Side-chain replacements in a minibinder against an Hpt domain-containing protein

The target is an Hpt domain-containing protein from a Flavobacteriales bacterium.

Target sequence: MQHHHTQLEQLRTLCNGDVERMKRYITMFLQGTPQVLEQMRADQVAGQLESLARNAHGLKPQAAYMGATVLNEQLQRLEQLGREGDLQGSVSALDECVRTHAAVMDELKALLDQL

Starting binder sequence: MKMTDEEAIDVLEIEIVILKKLLKDPPYKTDPFIEANLEFAKWLLELVKSKPKKKEIKEAIKLAKKAKEKAKKDGDPGGIWLYGFALDILNNLN

In silico complex, binder last:
């Protein structure tokens, strides 16, 4: 199985290879992270760049659990842009995060079906 | 979502390991959200293990609701998840 946006070895190690624990963590990511991205877009539209940066900062560990290295790096850049007050730069950076997050979601859904 | 006490304990133990690792990572090392979330997760783990009485569960629900609303206002997505998970567990116990 090829997956380009996730790598689950870290999660597998944390769960001692327990597939049901892994499924629970994956499901929590699938259920919880869309709301965070919706909030980040709302923050950006409202010009609340401090809140945008905090949400990007807080989402990075969840991306890391799933081995979503590209998403993690994009969240780091988005956090930096928010802390710098760069509203214009944050538009394209958040668009990238949203696209990569969607790909991560698709991969994780497929992995859940296999497990 | 119906989760047994043992499954909830498993999730909390892993979350605590993750939060401890984050506190060693320079971006999160002094993050007050991560520290608060770790202390809450530790507290919730011990509460679930203690087989709490209804009064303790009700007080814990009140605390988790307040913490979740604060996490939303503060932009703490780890807290939003953790406190929501706490409410799921506690309502299952009640």
């Amino acid at each position: 199985m090829q997956h380009h946006h996730t790598q689950l070895e870290q999660l597998r190690t944390l769960c001692n290879g327990d597939v049901e624990r892994m499924k629970r963590y994956i499901t929590m990511f699938l259920q919880g992270t869309p709301q965070v991205l919706e909030q980040m877009r709302a923050d950006q539209v409202a010009g609340q760049l401090e809140s945008l940066a905090r949400n990007a900062h807080g989402l990075k560990p969840q991306a890391a659990y799933m081995g979503a290295t590209v998403l993690n790096e994009q969240l780091q850049r988005l956090e930096q842009l928010g802390r710098e007050g760069d509203l214009q730069g944050s538009v394209s950076a958040l668009d990238e995060c949203v696209r990569t997050h969607a790909a991560v979601m698709d991969e994780l859904k497929a992995l859940l079906d296999q497990l | 979502m119906k989760m047994t006490d043992e499954e909830a304990i498993d999730v909390l133990e892993i979350e605590i390991v993750i939060l401890k690792k984050l506190l060693k990572d320079p971006p999160y090392k002094t993050d007050p959200f991560i520290e608060a979330n770790l202390e809450f997760a530790k507290w919730l783990l011990e509460l679930v293990k203690s087989k709490p009485k209804k009064k303790e569960i009700k007080e814990a629900i009140k605390l988790a609701k307040k913490a979740k609303e604060k996490a939303k206002k503060d932009g703490d997505p780890g807290g939003i998840w953790l406190y929501g998970f706490a409410l799921d567990i506690l309502n299952n116990l009640n």

All structures and effects on binding described here are computed predictions, untested by experiment.

Q: The binder's isoleucine 18, in helix 1, rests against the target's Leu14 and Tyr65. What happens if we change isoleucine 18 to leucine?

A: The replacement is predicted to be neutral, so the starting design remains the current lead. Leucine keeps those partners and also reaches the target's Tyr25. The side chains are equal in size and similarly hydrophobic, which probably makes them interchangeable here.

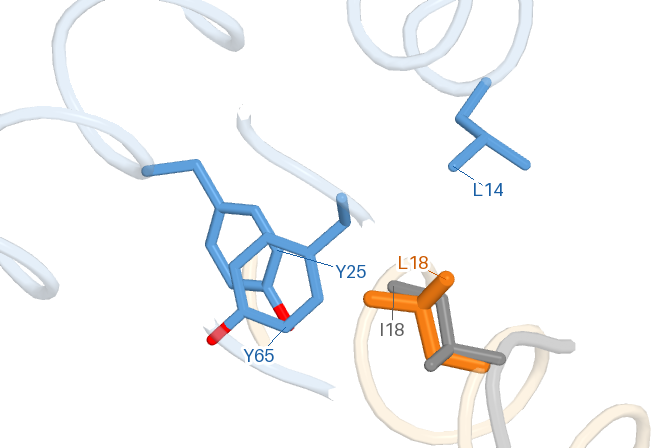
Binder isoleucine 18 (gray) to leucine (orange), with target Leu14, Tyr25 and Tyr65 in blue. Dashes in these pictures mark polar contacts in a single prediction; the description keeps to bonds found in a majority of the models.

Q: Glutamate 15, on the same binder helix, only grazes the target's Tyr25. How does glutamate 15 to methionine fare?

A: This candidate ranks lower than the current lead. It has no reliable modelled placement on the target, so we can only suppose that the carboxylate offers something methionine cannot, such as a good partner for a tyrosine hydroxyl.

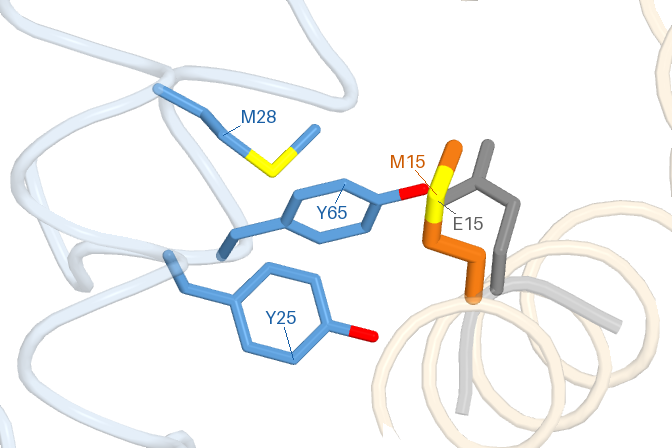
Binder glutamate 15 to methionine, with target Tyr25, Met28 and Tyr65.

Q: The binder's loop residue Tyr28 hydrogen bonds to the backbone of target His57 and lies against His57, Lys60 and Pro61. Suppose we combine tyrosine 28 to histidine with glutamate 15 to tryptophan, near target Tyr25?

A: The modelled interaction gets weaker, and the binder's position becomes uncertain. Histidine may be too short for tyrosine's hydrogen bond, or tryptophan too bulky, but their effects cannot be separated.

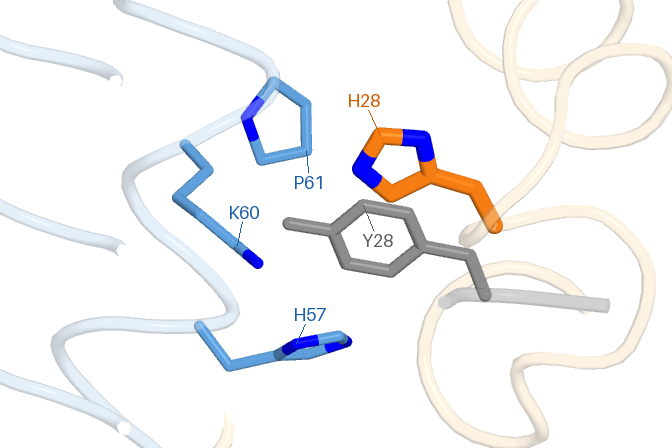
Binder tyrosine 28 to histidine, with target His57, Lys60 and Pro61.

Q: In binder helix 4, Gly78 just brushes the target's Gln62. What would you expect from glycine 78 to glutamate?

A: It is disfavored by the calculation. No dependable arrangement of the complex emerges, but a plausible reading is that the helix lies too close to the target here to accommodate a long, charged side chain.

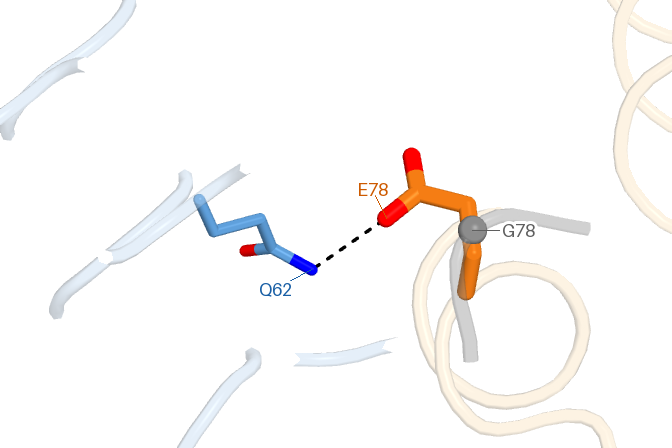
Binder glycine 78 to glutamate, with target Gln62.

Q: Met3, in the binder's opening loop, makes marginal contact with target Arg24. Does methionine 3 to aspartate make a difference?

A: It is expected to reduce affinity. An acid near an arginine could in principle form a salt bridge, but the modelled complex is too uncertain to show one or to explain the loss.

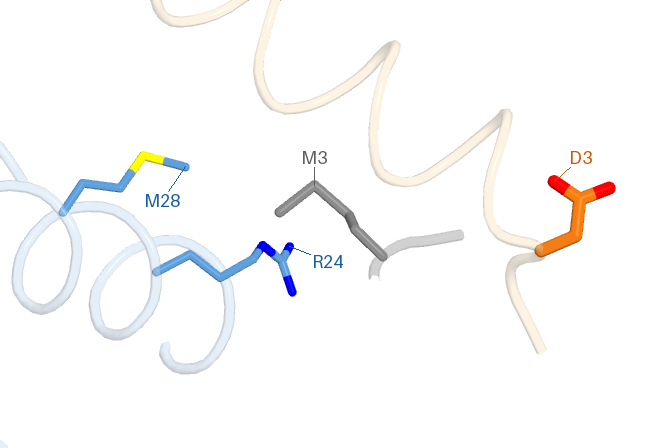
Binder methionine 3 to aspartate, overlaid on the earlier design's pose, with target Arg24 and Met28.

Q: The binder's Trp81, in helix 4, leans on the target's Met28. What follows from tryptophan 81 to tyrosine?

A: The modelled interaction gets stronger, and this candidate becomes the current lead. Tyrosine retains Met28, adds target Gly32 and Gln62, and hydrogen bonds to Gln62. A slimmer ring with a polar tip seems to suit this partly polar site. Elsewhere, binder Ile14 reaches target Leu14, while the binder's Pro27 backbone and Lys68 hydrogen bond to target His57 and Gln35, respectively. Binder Tyr28 loses target Lys60, and binder Asp31 loses its hydrogen bond to His57.

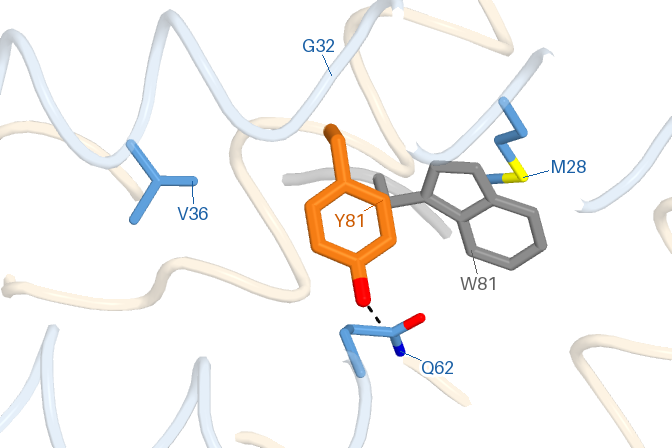
Binder tryptophan 81 to tyrosine, with target Met28, Gly32, Val36 and Gln62.

Q: The binder's loop residue Asp31 now only skims target His57, while its Phe85, in helix 4, sits against target Met28. What about aspartate 31 to glutamate together with phenylalanine 85 to tyrosine?

A: The pair ranks far lower, with no trustworthy bound arrangement. Burying a hydroxyl beside methionine could be costly, or the longer acid could disturb the loop; either might be responsible.

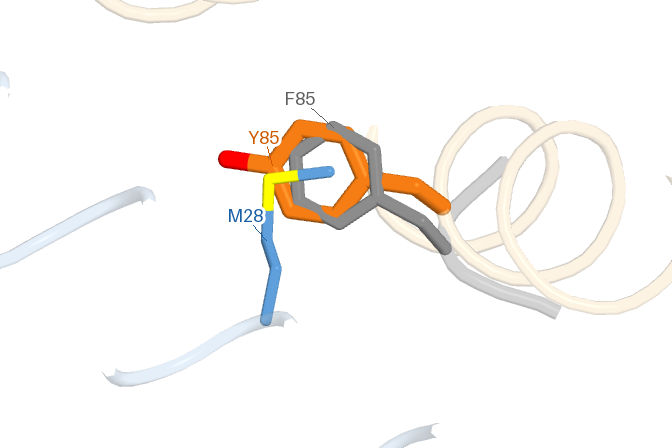
Binder phenylalanine 85 to tyrosine, with target Met28.

Q: Binder Pro27, in a loop, hydrogen bonds through its backbone to target His57, and Asp88, in binder helix 4, hardly meets target Gln31. How do proline 27 to aspartate and aspartate 88 to asparagine perform together?

A: They are predicted to be beneficial, and both enter the current lead. Asp27 keeps the backbone bond and Asn88 stays at the fringe of Gln31, so these contacts neither explain the gain nor tell us which replacement supplies it.

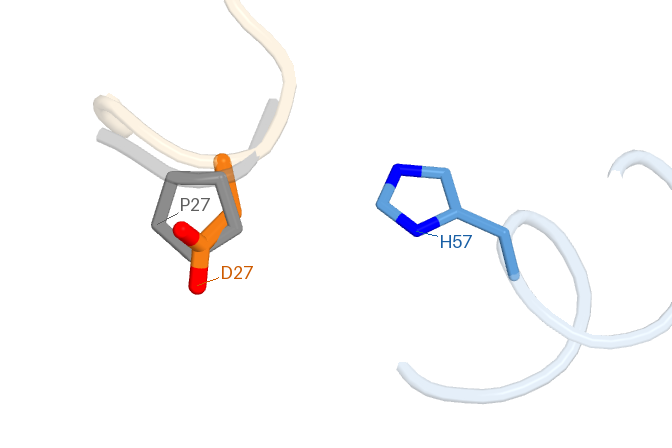
Binder proline 27 to aspartate, with target His57.

Q: Val11, in binder helix 1, nestles against the target's Arg24 and Met28. Where would you rank valine 11 to tryptophan?

A: It ranks far below the current lead, and the binder cannot be placed with any certainty. Most likely a space that suits valine has no room for an indole ring.

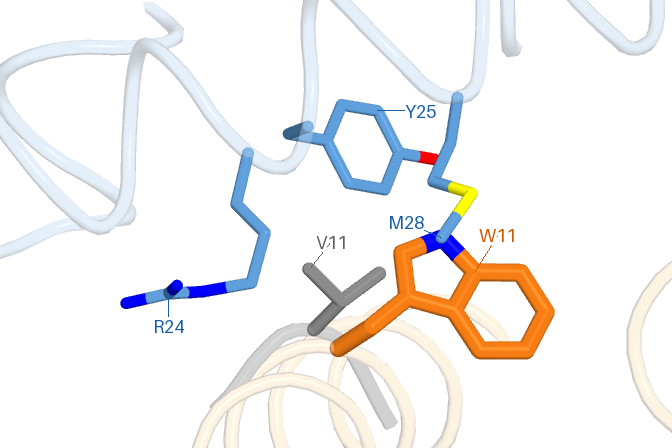
Binder valine 11 to tryptophan, with target Arg24, Tyr25 and Met28.

Q: In the current lead, binder Glu15 hydrogen bonds to target Tyr25 and touches Met28. Binder Tyr28 still bonds to the target's His57 backbone and contacts His57 and Pro61. What comes of glutamate 15 to leucine plus tyrosine 28 to histidine?

A: The calculation strongly disfavors the pair and finds no convincing placement. Leucine cannot make glutamate's hydrogen bond, and histidine may not reach as far as tyrosine. Both losses could matter, though the histidine is never tested alone.

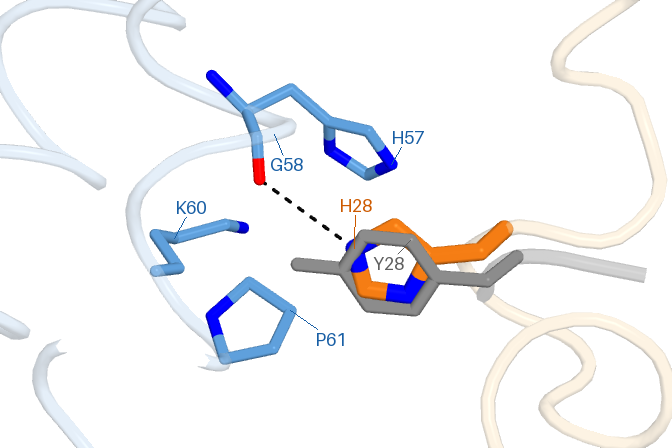
Binder tyrosine 28 to histidine, with target His57, Gly58, Lys60 and Pro61.

Q: Binder Tyr81 now lies among the target's Met28, Phe29, Gly32, Thr33 and Gln62. What does tyrosine 81 to histidine do?

A: The modelled interaction gets much weaker. Histidine holds on to Met28 alone, as tryptophan did. An aromatic ring is apparently not enough, and tyrosine's length and shape seem to be what fills this site.

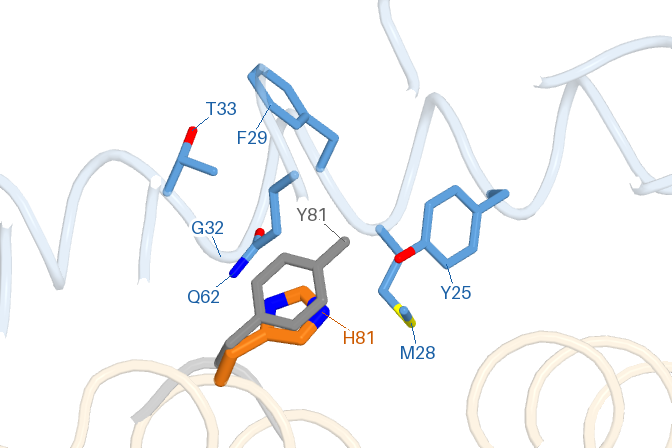
Binder tyrosine 81 to histidine, with target Met28, Phe29, Gly32, Thr33 and Gln62.

Q: Asp10, in binder helix 1, forms salt bridges with target Arg21 and Arg24. Asp74, in binder helix 3, hydrogen bonds through its backbone to target Arg54. What if we change aspartate 10 to lysine and aspartate 74 to glutamate?

A: This is expected to reduce affinity sharply. Without a reliable complex we must reason from chemistry, which points toward position 10: lysine puts a positive charge beside the arginines, whereas glutamate preserves the charge at 74.

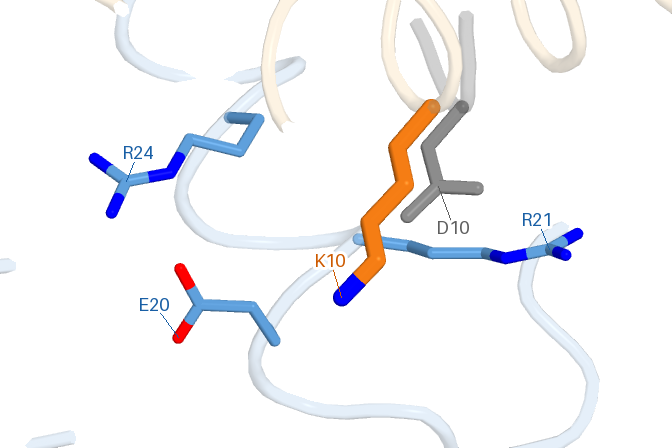
Binder aspartate 10 to lysine, with target Glu20, Arg21 and Arg24.

Q: Binder Ile18 currently touches target Leu14, Tyr25 and Tyr65. How does isoleucine 18 to valine fare alongside aspartate 74 to glutamate, at the backbone contact with target Arg54?

A: The candidate ranks higher, and both replacements pass into the current lead. Valine keeps Leu14 and Tyr65 but leaves Tyr25, while Glu74 retains the backbone bond. Binder Met1 and Lys72 pick up target Gln31 and Gln39, respectively. This pairing alone cannot assign credit, but it adds to the suspicion that lysine caused the previous loss.

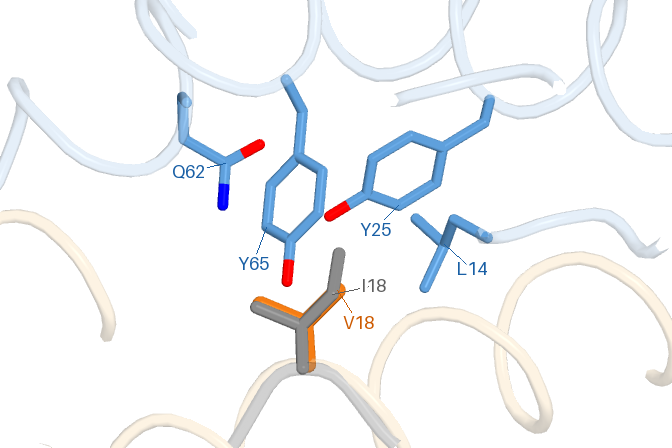
Binder isoleucine 18 to valine, with target Leu14, Tyr25, Gln62 and Tyr65.

Q: With binder Val18 against target Leu14 and Tyr65, what happens if we change valine 18 to isoleucine and leave Glu74 in place?

A: The reversal is predicted to be deleterious, so valine stays. Isoleucine regains target Tyr25, and binder Ile14 gains target Cys15, so more contact need not mean a better fit. This comparison isolates a benefit from valine, perhaps because its smaller size lets the helix settle more comfortably.

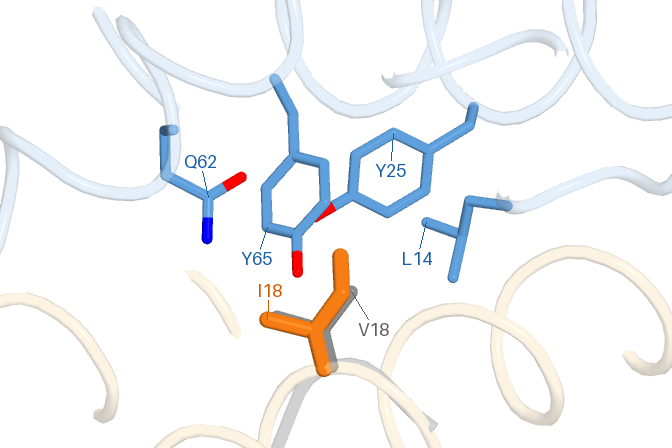
Binder valine 18 to isoleucine, with target Leu14, Tyr25, Gln62 and Tyr65.

Q: Met1, in the binder's opening loop, rests on target Thr27 and Gln31. What do you expect from methionine 1 to histidine combined with valine 18 to methionine, beside target Leu14 and Tyr65?

A: Together they are heavily disfavored by the calculation. His1 makes no lasting contact with the target, and Met18 touches Leu14, Tyr25 and Tyr65, as isoleucine did. The lost terminal contact, the extra bulk at 18, or both may be to blame.

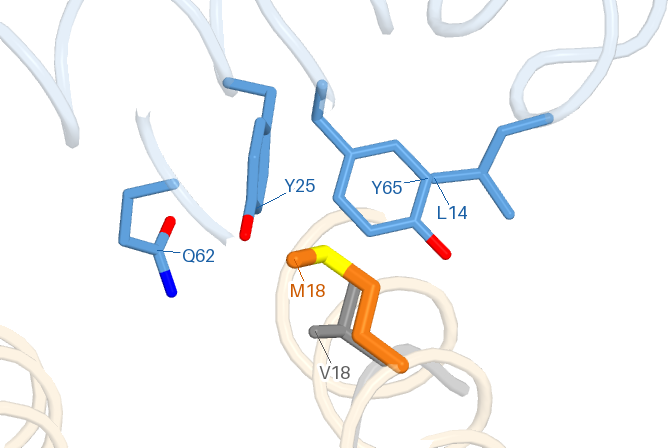
Binder valine 18 to methionine, with target Leu14, Tyr25, Gln62 and Tyr65.

Q: Pro77, in binder helix 4, sits against the target's Val36, Asn55 and Gly58. What is the effect of proline 77 to glycine?

A: It is expected to enhance affinity greatly, and it joins the current lead. Glycine trades the ring's contacts for a backbone hydrogen bond to Asn55, while binder Met3 and Phe33 gain contact with target Arg24 and Arg54, respectively. Proline lacks a backbone NH, so glycine may help both by supplying one and by allowing a closer approach.

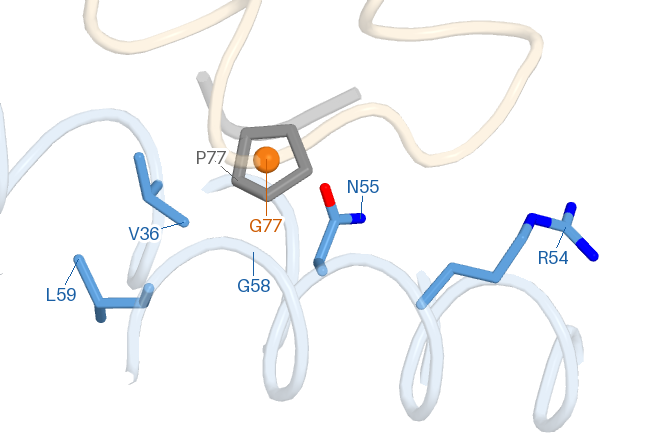
Binder proline 77 to glycine, with target Val36, Arg54, Asn55, Gly58 and Leu59.

This last candidate is the best overall and ranks far higher than the start. It carries Val18, Asp27, Glu74, Gly77, Tyr81 and Asn88.

Final binder sequence: MKMTDEEAIDVLEIEIVVLKKLLKDPDYKTDPFIEANLEFAKWLLELVKSKPKKKEIKEAIKLAKKAKEKAKKEGDGGGIYLYGFALNILNNLN

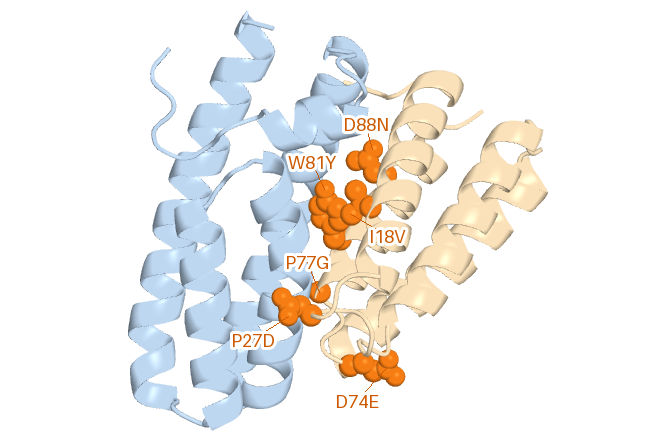
The final complex, with the target pale blue, the binder pale orange and side chains that differ from the start as orange spheres.

What, then, does this target want from a binder? Along helix 1, the predictions favor acids at binder positions 7, 10 and 13, facing target Arg21 and Arg24, and glutamate at 15 to hydrogen bond with target Tyr25. Compact hydrophobic residues at 11, 14 and 18 cover the target's Leu14, Tyr25, Met28 and Tyr65, with valine preferred at 18.

In binder helix 4, they favor glycine at 77 for its backbone bond to target Asn55, tyrosine at 81 to reach from target Met28 to Gln62, and keeping Phe85 against Met28. The binder loop bearing Asp27 and Tyr28 holds the target's His57 and Pro61.

The calculations argue against great bulk at binder position 11, methionine at 15, aspartate at 3, glutamate at 78 and histidine at 81. Lysine at 10, histidine at 1 or 28, leucine or tryptophan at 15, methionine at 18, glutamate at 31 and tyrosine at 85 also look unfavorable, though each is seen only alongside another replacement.